Changing an antibody Fv against archaeal translation initiation factor 2 subunit beta

Target, translation initiation factor 2 subunit beta from Archaea: MEYEKMLNRLYGSLPEKTTSKERFEIPRLDSRVQGKKTMVNNFSAVVKLIGREEKHVYKYFAKETASSLTIESGKLIMNGKFYPDMLGKLFDSYLKEFVYCHECGKPDTKIVDNQGIKMLKCTACGALSPLKKI

Starting Fv, numbered sequentially along each chain: VH: EVQLVQSGAEVKKPGESLKISCKGSGYTSTPAWTGWVRQMPGKGLEWMGIIWPRLDVTRYSPSFQGQVTISADKSISTAYLQWSSLKASDTAMYYCARSKGNEQFFRFWGQGTLVTVSS VL: DIQMTQSPSSLSASVGDRVTITCRASQSIDNDLNWYQQKPGKAPKLLIYAASTLQSGVPSRFSGSGSGTDFTLTISSLQPEDFATYYCQQNYGEPSTFGQGTKVEVK

The two are predicted to dock like this:
């Protein structure tokens, strides 16, 4: 019951048209391999631009790469050699699951909590879809 | 524990296609590299390439790029090595091997698949 | 490509001998050097990784040393089960490459 009440409130409070002509393009990760490590220099800036928590993104990265990670001064440091093409695929997989709307494909989304279940809320089309737990 | 079981020996003619397999078991769903290594009769080991199945990332030795296809089906923990048109010079033992996590060296090896290509 | 050159190509030794095999890289590979043992008709077996780290379950008579371009595998007292072919492998660059192998034979 509270789930449906939350949905009605969200849809009812959204502007009739929430899409903007000022569409934001998600930047690519800026990375390089340095010895046995990989440095993602713009990690924190990119995560902030997509409106997500660093912990959520790096937990996903750690799981998918079997790598230990640290964040220092806005940079992600990965143990292992992860070339830019791999990191691009890794980031694209995160965006597909947790950022791009599962209905309209636009990145105008946020993660909301609905009774302990994480949901992806699209502010462009109004869709609300469940998210897998990391 | 960790086991890699390869498909059986193959006897083929030049020009035929072939897909050999490497099925893994005994490990959690933890991601790792799976690679292929060629050993021609009486010769040493040759690194052919590796795949990271969860992200579908494949990297090839330049000597094998365009000569073979490395692929995987993560739903059945199986990696594949494939030729579209075999040559007699493809006669060799082929090993699959697996890393631990993101290491790029092999801790676990399959038993090998002998491929014989002759007319 | 990084070329790995092993020396010698083969050697004859007796049980109890100290055996030394060398591997030289065509450029610095830091400590990204691994050693494998292969017996006839069998898959390779990892012995040492990161130049000097012994793989679990490998006897302590095996040791590795070196960094940069010159690496050594040492068997301190050869046992009957150690007659095999040994390969080094660099995982510093792509493609990864193996040495040509060193066959250790009974004298």
């Amino acid at each position: 019951m509270e789930y449906e009440k939350m949905l009605n409130r969200l849809y009812g409070s959204l502007p009739e048209k929430t899409t903007s002509k000022e569409r934001f393009e998600i930047p690519r990760l800026d990375s390089r391999v340095q010895g046995k490590k990989t440095m993602v220099n713009n990690f924190s800036a990119v995560v902030k631009l997509i409106g997500r928590e660093e912990k959520h993104v790096y937990k996903y990265f750690a799981k998918e790469t079997a790598s230990s990670l640290t964040i220092e001064s806005g940079k992600l440091i990965m143990n292992g050699k992860f070339y830019p093409d791999m990191l691009g695929k890794l980031f694209d997989s995160y965006l597909k699951e947790f950022v791009y709307c599962h209905e309209c494909g636009k990145p105008d989304t946020k993660i909301v909590d609905n009774q302990g279940i994480k949901m992806l809320k699209c502010t462009a089309c109004g869709a609300l879809s469940p998210l897998k737990k990391i | 524990e960790v086991q890699l079981v390869q498909s059986g020996a193959e006897v083929k003619k030049p020009g035929e296609s072939l897909k050999i397999s490497c099925k893994g078991s005994g490990y959690t769903s933890t991601p790792a590299w799976t690679g292929w290594v060629r050993q021609m009769p009486g010769k040493g080991l040759e690194w052919m390439g590796i795949i990271w199945p969860r992200l579908d990332v494949t990297r090839y030795s330049p000597s094998f790029q365009g000569q073979v296809t490395i692929s995987a089906d993560k739903s059945i923990s199986t990696a594949y090595l494939q030729w579209s048109s075999l040559k007699a010079s493809d006669t060799a033992m082929y090993y699959c091997a697996r890393s631990k996590g993101n290491e790029q060296f092999f801790r676990f090896w399959g038993q090998g698949t002998l491929v014989t290509v002759s007319s | 490509d990084i070329q790995m050159t092993q020396s010698p190509s083969s050697l004859s030794a007796s049980v109890g001998d100290r055996v030394t095999i060398t591997c030289r890289a065509s450029q610095s590979i830091d400590n990204d050097l691994n050693w494998y043992q292969q017996k006839p008709g069998k898959a390779p077996k990892l012995l040492i990784y990161a130049a000097s780290t012994l793989q679990s379950g490998v006897p302590s008579r095996f040791s590795g040393s070196g960094s940069g371009t010159d690496f050594t595998l040492t068997i301190s007292s050869l046992q009957p089960e150690d007659f095999a072919t040994y390969y080094c492998q660099q995982n510093y660059g792509e493609p990864s490459t193996f040495g040509q192998g060193t066959k250790v034979e009974v004298k």

All structures and outcomes here were computed, and none was checked by experiment.

1. The first mutant was VL G93K+E94T, in CDR-L3. G93 had no stable contact with the target, and E94 only grazed target Y83. Predicted binding was improved over the starting design, and this mutant became the reference. Neither new side chain settled against the target, while VH N102 moved its hydrogen bond from the backbone of target N79 to that of K81. These contacts did not explain the gain, and neither change was tried alone.

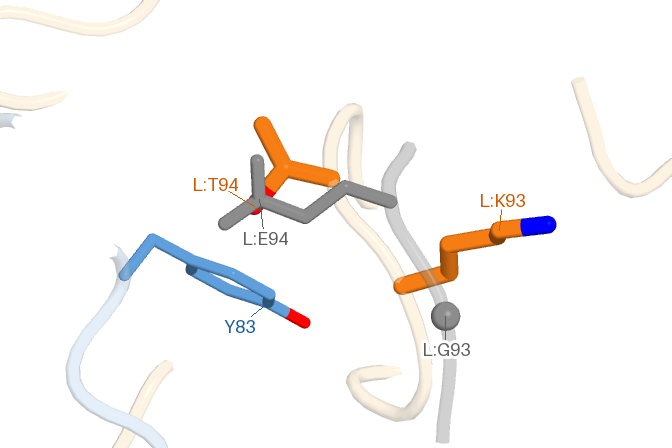
VL G93K+E94T near target Y83, with old side chains in gray, new ones in orange and target residues in blue. Here and below, any dashes link polar atoms that lie close in one sampled model; the text follows the consensus of the predictions, so the two can differ.

2. VL Y92S removed an aromatic ring from a CDR-L3 residue whose backbone hydrogen-bonded to target K81. The change was predicted to be tolerated, with no gain, so the reference stayed. Serine only brushed K81, which suggested that neither the ring nor that hydrogen bond contributed much.

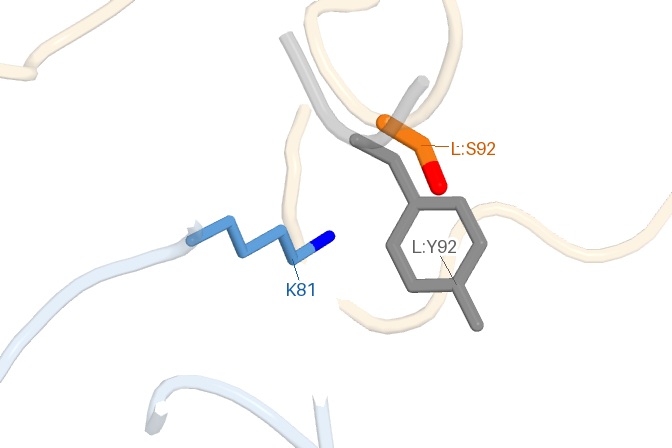
VL Y92S beside target K81.

3. VH P31S replaced the CDR-H1 proline that rested against target E64, a helix residue. Computed binding went down sharply, and the serine mutant could not be placed reliably on the target. Proline restricts the backbone and offers a small nonpolar surface, so serine may have cost both the shape of the loop and its fit.

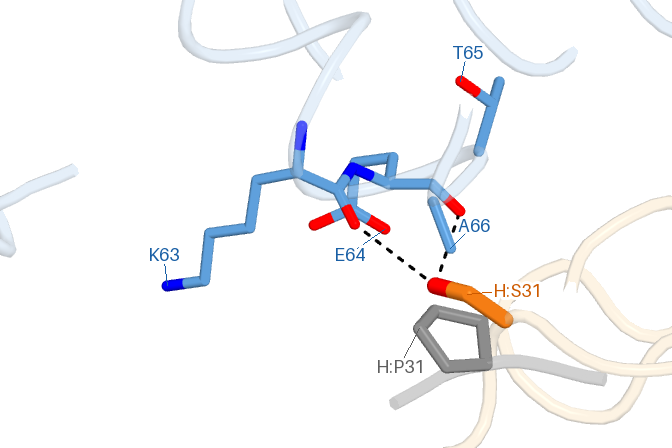
VH P31S with target K63, E64, T65 and A66.

4. In CDR-H2, VH W52D replaced a tryptophan that donated a hydrogen bond to the backbone of target E64 and lay against T65 and M86. This was predicted to be severely damaging, and no dependable binding arrangement emerged. Aspartate could supply neither the broad ring surface nor the indole NH, and it probably brought an unwelcome negative charge close to E64.

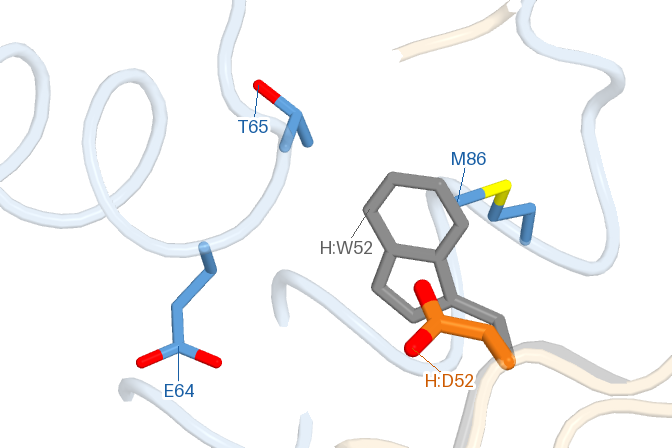
VH W52D, overlaid on the earlier design's pose, with target E64, T65 and M86.

5. VL N31T altered a CDR-L1 asparagine that hydrogen-bonded to target K36, in a loop. Predicted binding was essentially unchanged, and the reference was kept. Threonine made no lasting contact, so the bond appeared dispensable, perhaps because neighboring VL D32 already paired with the same lysine.

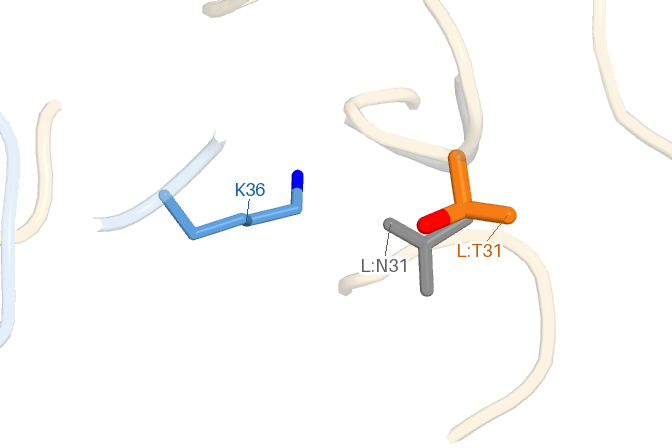
VL N31T beside target K36.

6. VH L55Q+D56G was combined with VL D32G. In CDR-H2, L55 had packed against target M86 and L90, and the backbone of D56 had hydrogen-bonded to K89. VL D32 had formed salt bridges with target K36 and K81. The mutant came out far behind in the prediction. It bound the modelled target in a different way, with Q55 against target H102 and neither glycine in steady contact. Losing nonpolar packing and charge pairing together may have undone the original arrangement, though the blame could not be divided.

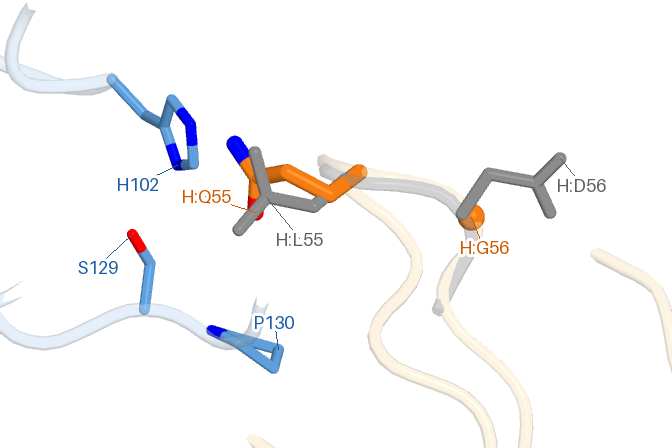
VH L55Q+D56G near target H102, S129 and P130, with the old binder overlaid on the new pose.

7. VH R59K exchanged one basic residue for another in CDR-H2, where the arginine formed a salt bridge with target D85. The prediction put the mutant about level with the reference, which kept arginine. Lysine made the same salt bridge, so either positive side chain seemed able to serve this helix aspartate.

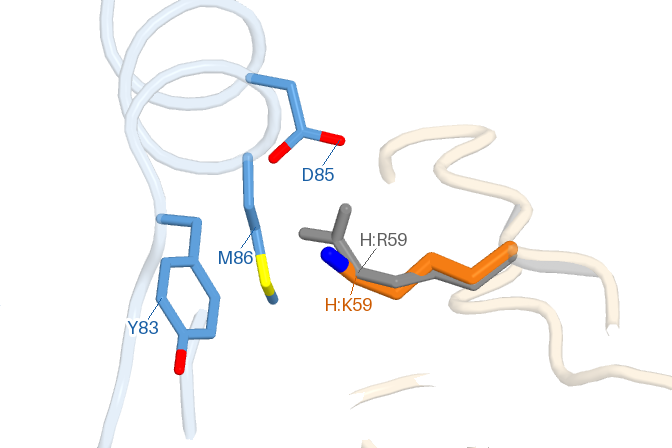
VH R59K with target Y83, D85 and M86.

8. VH W33Y+L55S changed two residues that lay against target M86: W33 in CDR-H1, and L55, which also reached L90. The pair was computed to be strongly unfavorable, and the position of the Fv became uncertain. A smaller ring and a short polar side chain would plausibly cover this nonpolar patch less well, but either change could have dominated.

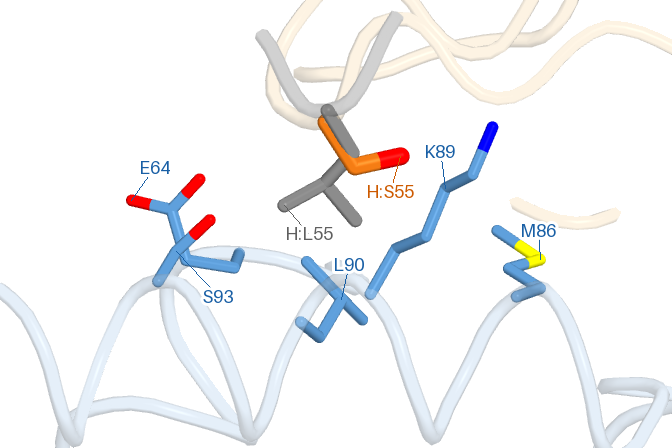
VH L55S with target E64, M86, K89, L90 and S93.

9. Next came VH R54Y+D56G+N102F. R54, in CDR-H2, had a salt bridge with target E64, and D56 had its backbone bond to K89. N102, in CDR-H3, hydrogen-bonded to the backbone of target K81 and packed against F82. Predicted binding was greatly reduced, with no trustworthy model of the complex. Tyrosine lacked the charge, phenylalanine lacked the polar amide, and glycine may have loosened CDR-H2, so several explanations remained open.

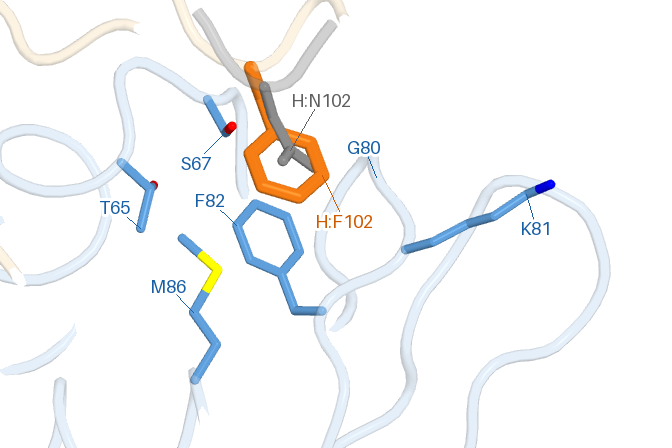
VH N102F with target T65, S67, G80, K81, F82 and M86.

10. VH P31D put an acid in place of the proline that contacted target E64. It came out far behind in the prediction and gave no convincing docked structure. Repulsion from E64 may have contributed, but neutral serine had also fared badly, so loss of the proline itself was the likelier shared cause.

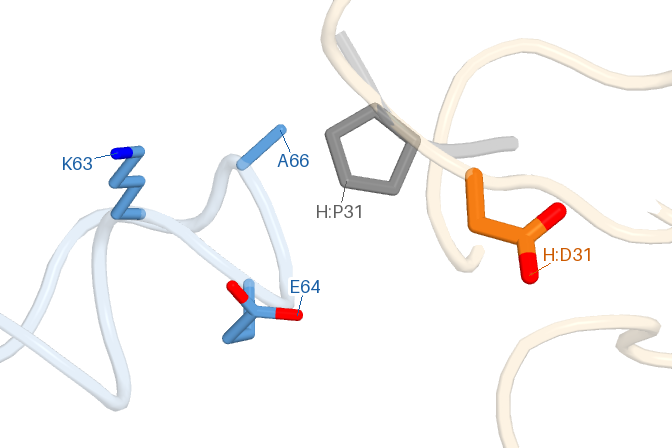
VH P31D with target K63, E64 and A66.

11. VH Q104D changed a CDR-H3 glutamine that had no regular contact with the target. It was predicted to be advantageous and was carried forward into the new reference. Aspartate made no steady contact either, and the VH N102 hydrogen bond returned from the backbone of target K81 to that of N79. An effect on loop shape or a longer-range attraction to target lysines was possible, but the contacts did not establish a cause.

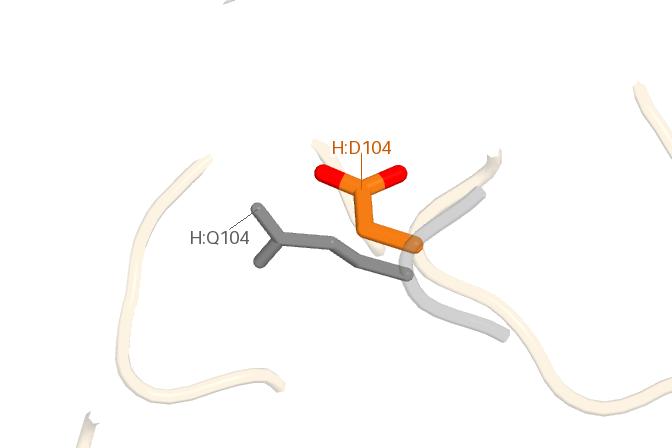
VH Q104D, with no target residue close enough to be drawn.

12. VH L55R+R59Y was joined with VL Y92M. The old residues had provided packing on target M86 and L90, the salt bridge to D85 and a backbone bond to K81, respectively. Computed binding fell steeply, and the prediction did not settle on a credible complex. Since VL position 92 had accepted serine, suspicion fell more on the VH changes, which put a positive charge near a nonpolar patch and target K89 while removing the partner of D85.

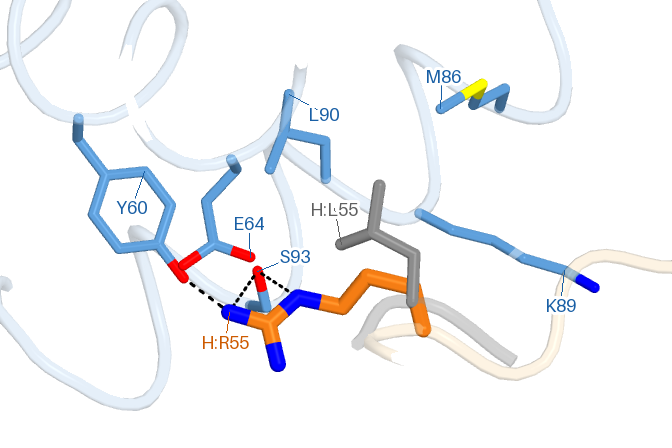
VH L55R with target Y60, E64, M86, K89, L90 and S93.

13. VH P31I+L55N was tried with VL D32I. In the reference, P31 touched target E64 and A66, L55 covered M86 and L90, and D32 paired with K36. The combination was predicted to be highly damaging, leaving the binding geometry unresolved. It put a polar group on the nonpolar patch and a nonpolar group by the lysine, both likely mismatches. With those changes present, it could not show whether isoleucine alone might stand in for proline.

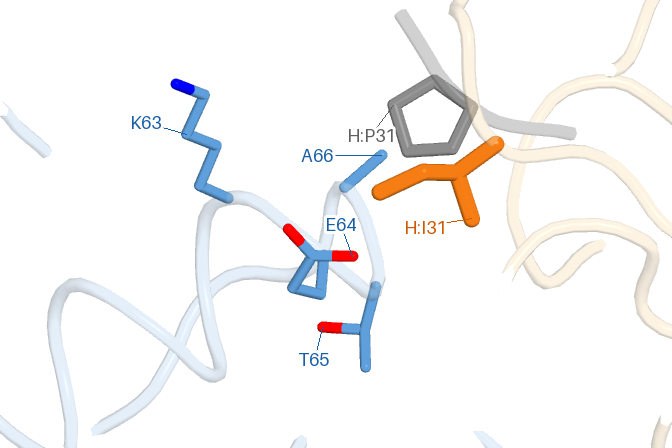
VH P31I with target K63, E64, T65 and A66.

14. VH W33Y+R54A was paired with VL N31T. W33 had lain against target M86, R54 had paired with E64, and N31 had hydrogen-bonded to K36. Predicted binding was much reduced, and the Fv had no well-defined placement. VL N31T had been tolerated alone, so the smaller ring, the missing positive charge or both were the more probable cause.

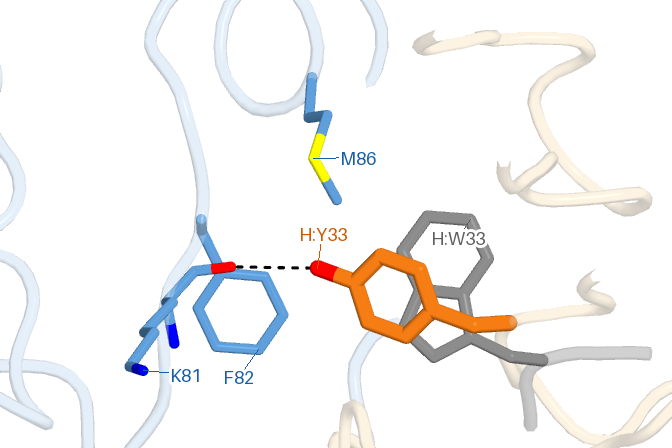
VH W33Y with target K81, F82 and M86.

15. VH K100R, in CDR-H3, was combined with VL D30E+P95T, in CDR-L1 and CDR-L3. None of the three old residues was in steady contact with the target. This mutant came out ahead in the prediction and became the reference. E30 lightly touched target K36 and K81, while R100 and T95 made no stable contacts. VL K93 and T94 now packed against target Y83, and VH N102 again bonded to the backbone of K81. Removing the proline may have let CDR-L3 settle onto Y83, and the longer acid may have reached the lysines better, but no change was isolated.

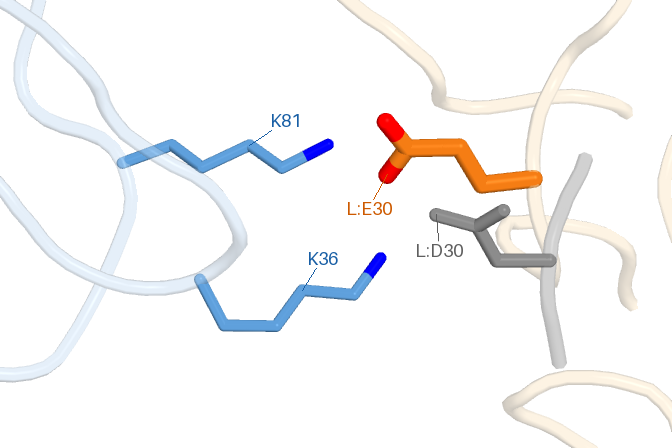
VL D30E with target K36 and K81.

16. VL E30M+N31D+D32N rearranged the charges of CDR-L1. E30 had skimmed target K36 and K81, N31 had hydrogen-bonded to K36, and D32 had salt bridges with both lysines. The result was computed to be very unfavorable, although many contacts formed. M30 lay against target G35, D31 paired with K36, and N32 hydrogen-bonded to both lysines. Target K81 also gained a salt bridge with VH D104 and a bond to the VL N91 backbone, while VH N102 shifted to N79 and VL K93 left Y83. The contacts did not clearly account for so large a drop, though a less negative loop and a neutral residue at 32 may have suited the lysines poorly.

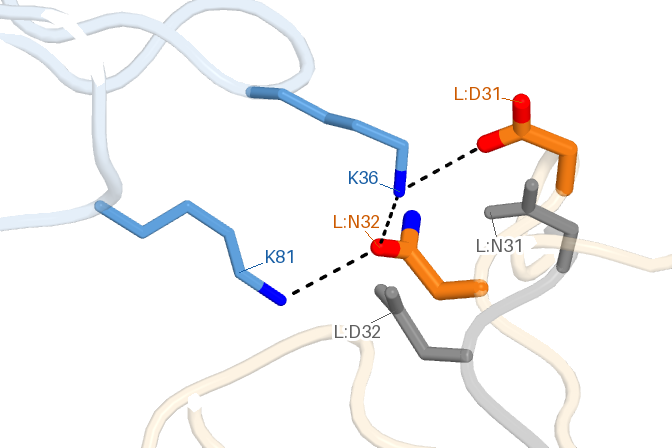
VL N31D+D32N with target K36 and K81.

17. VH P31A+L55F kept both positions nonpolar. P31 had rested on target E64 and A66, and L55 on M86, K89 and L90. Computed binding went down a long way. A31 touched target T65 instead, and F55 lay against K89, L90 and S93 but no longer M86. VH W52 lost its hydrogen bond to the E64 backbone, and VL K93 lost its packing on Y83. Shape therefore seemed to matter beyond nonpolar character, although the loss of proline alone might have been enough.

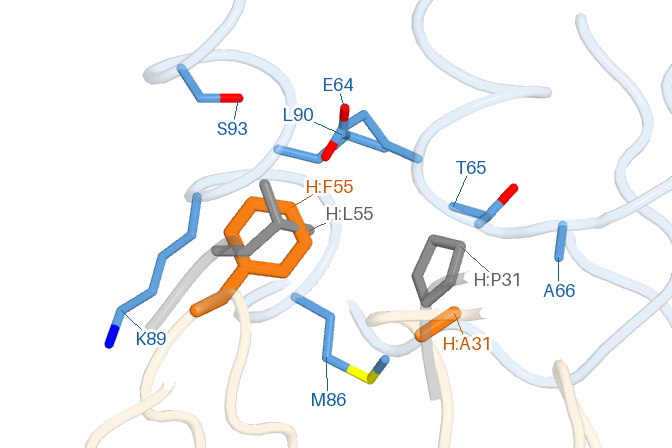
VH P31A+L55F with target E64, T65, A66, M86, K89, L90 and S93.

The best design overall was mutant 15, which carried VH K100R+Q104D and VL D30E+G93K+E94T+P95T. It had a confidently modelled interface, and its predicted binding was greatly improved over the start.

Final Fv: VH: EVQLVQSGAEVKKPGESLKISCKGSGYTSTPAWTGWVRQMPGKGLEWMGIIWPRLDVTRYSPSFQGQVTISADKSISTAYLQWSSLKASDTAMYYCARSRGNEDFFRFWGQGTLVTVSS VL: DIQMTQSPSSLSASVGDRVTITCRASQSIENDLNWYQQKPGKAPKLLIYAASTLQSGVPSRFSGSGSGTDFTLTISSLQPEDFATYYCQQNYKTTSTFGQGTKVEVK

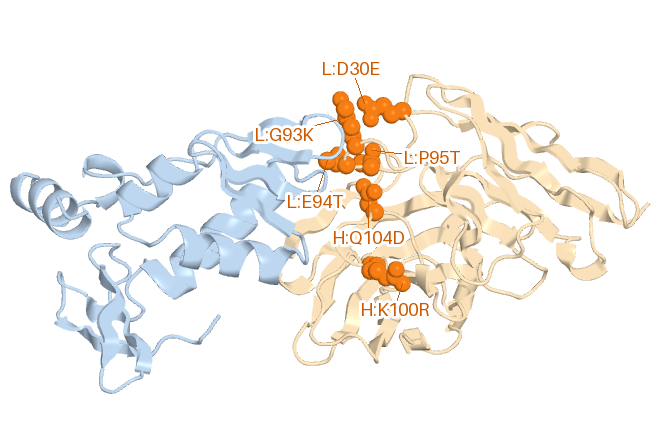
The whole final complex, with the target in pale blue, the binder in pale orange and the side chains that differ from the start as orange spheres.

For this target, the predictions favored keeping the VH contacts around E64 and M86. The clearest evidence, from single changes, was for proline at VH 31 against target E64 and A66, and tryptophan at VH 52, which combined packing with a hydrogen bond to the E64 backbone. They also favored designs that kept VH W33, L55 and V57 on the patch around M86, VH R54 opposite E64, the VH D56 backbone at K89, VH N102 beside F82, and acidic VL D32 between K36 and K81. That support was weaker, since V57 was never varied and the others changed only in groups.

Opposite target D85, either arginine or lysine at VH 59 was predicted to work, and VL 31 and 92 tolerated small polar residues. The predicted gains all came from changing CDR-H3, CDR-L1 and CDR-L3 residues that had little or no direct contact, and the best design added packing on target Y83. The predictions argued against replacing VH P31 or W52, and against combinations that disturbed the nonpolar cover over M86 and L90 or removed the charges facing E64, D85, K36 and K81.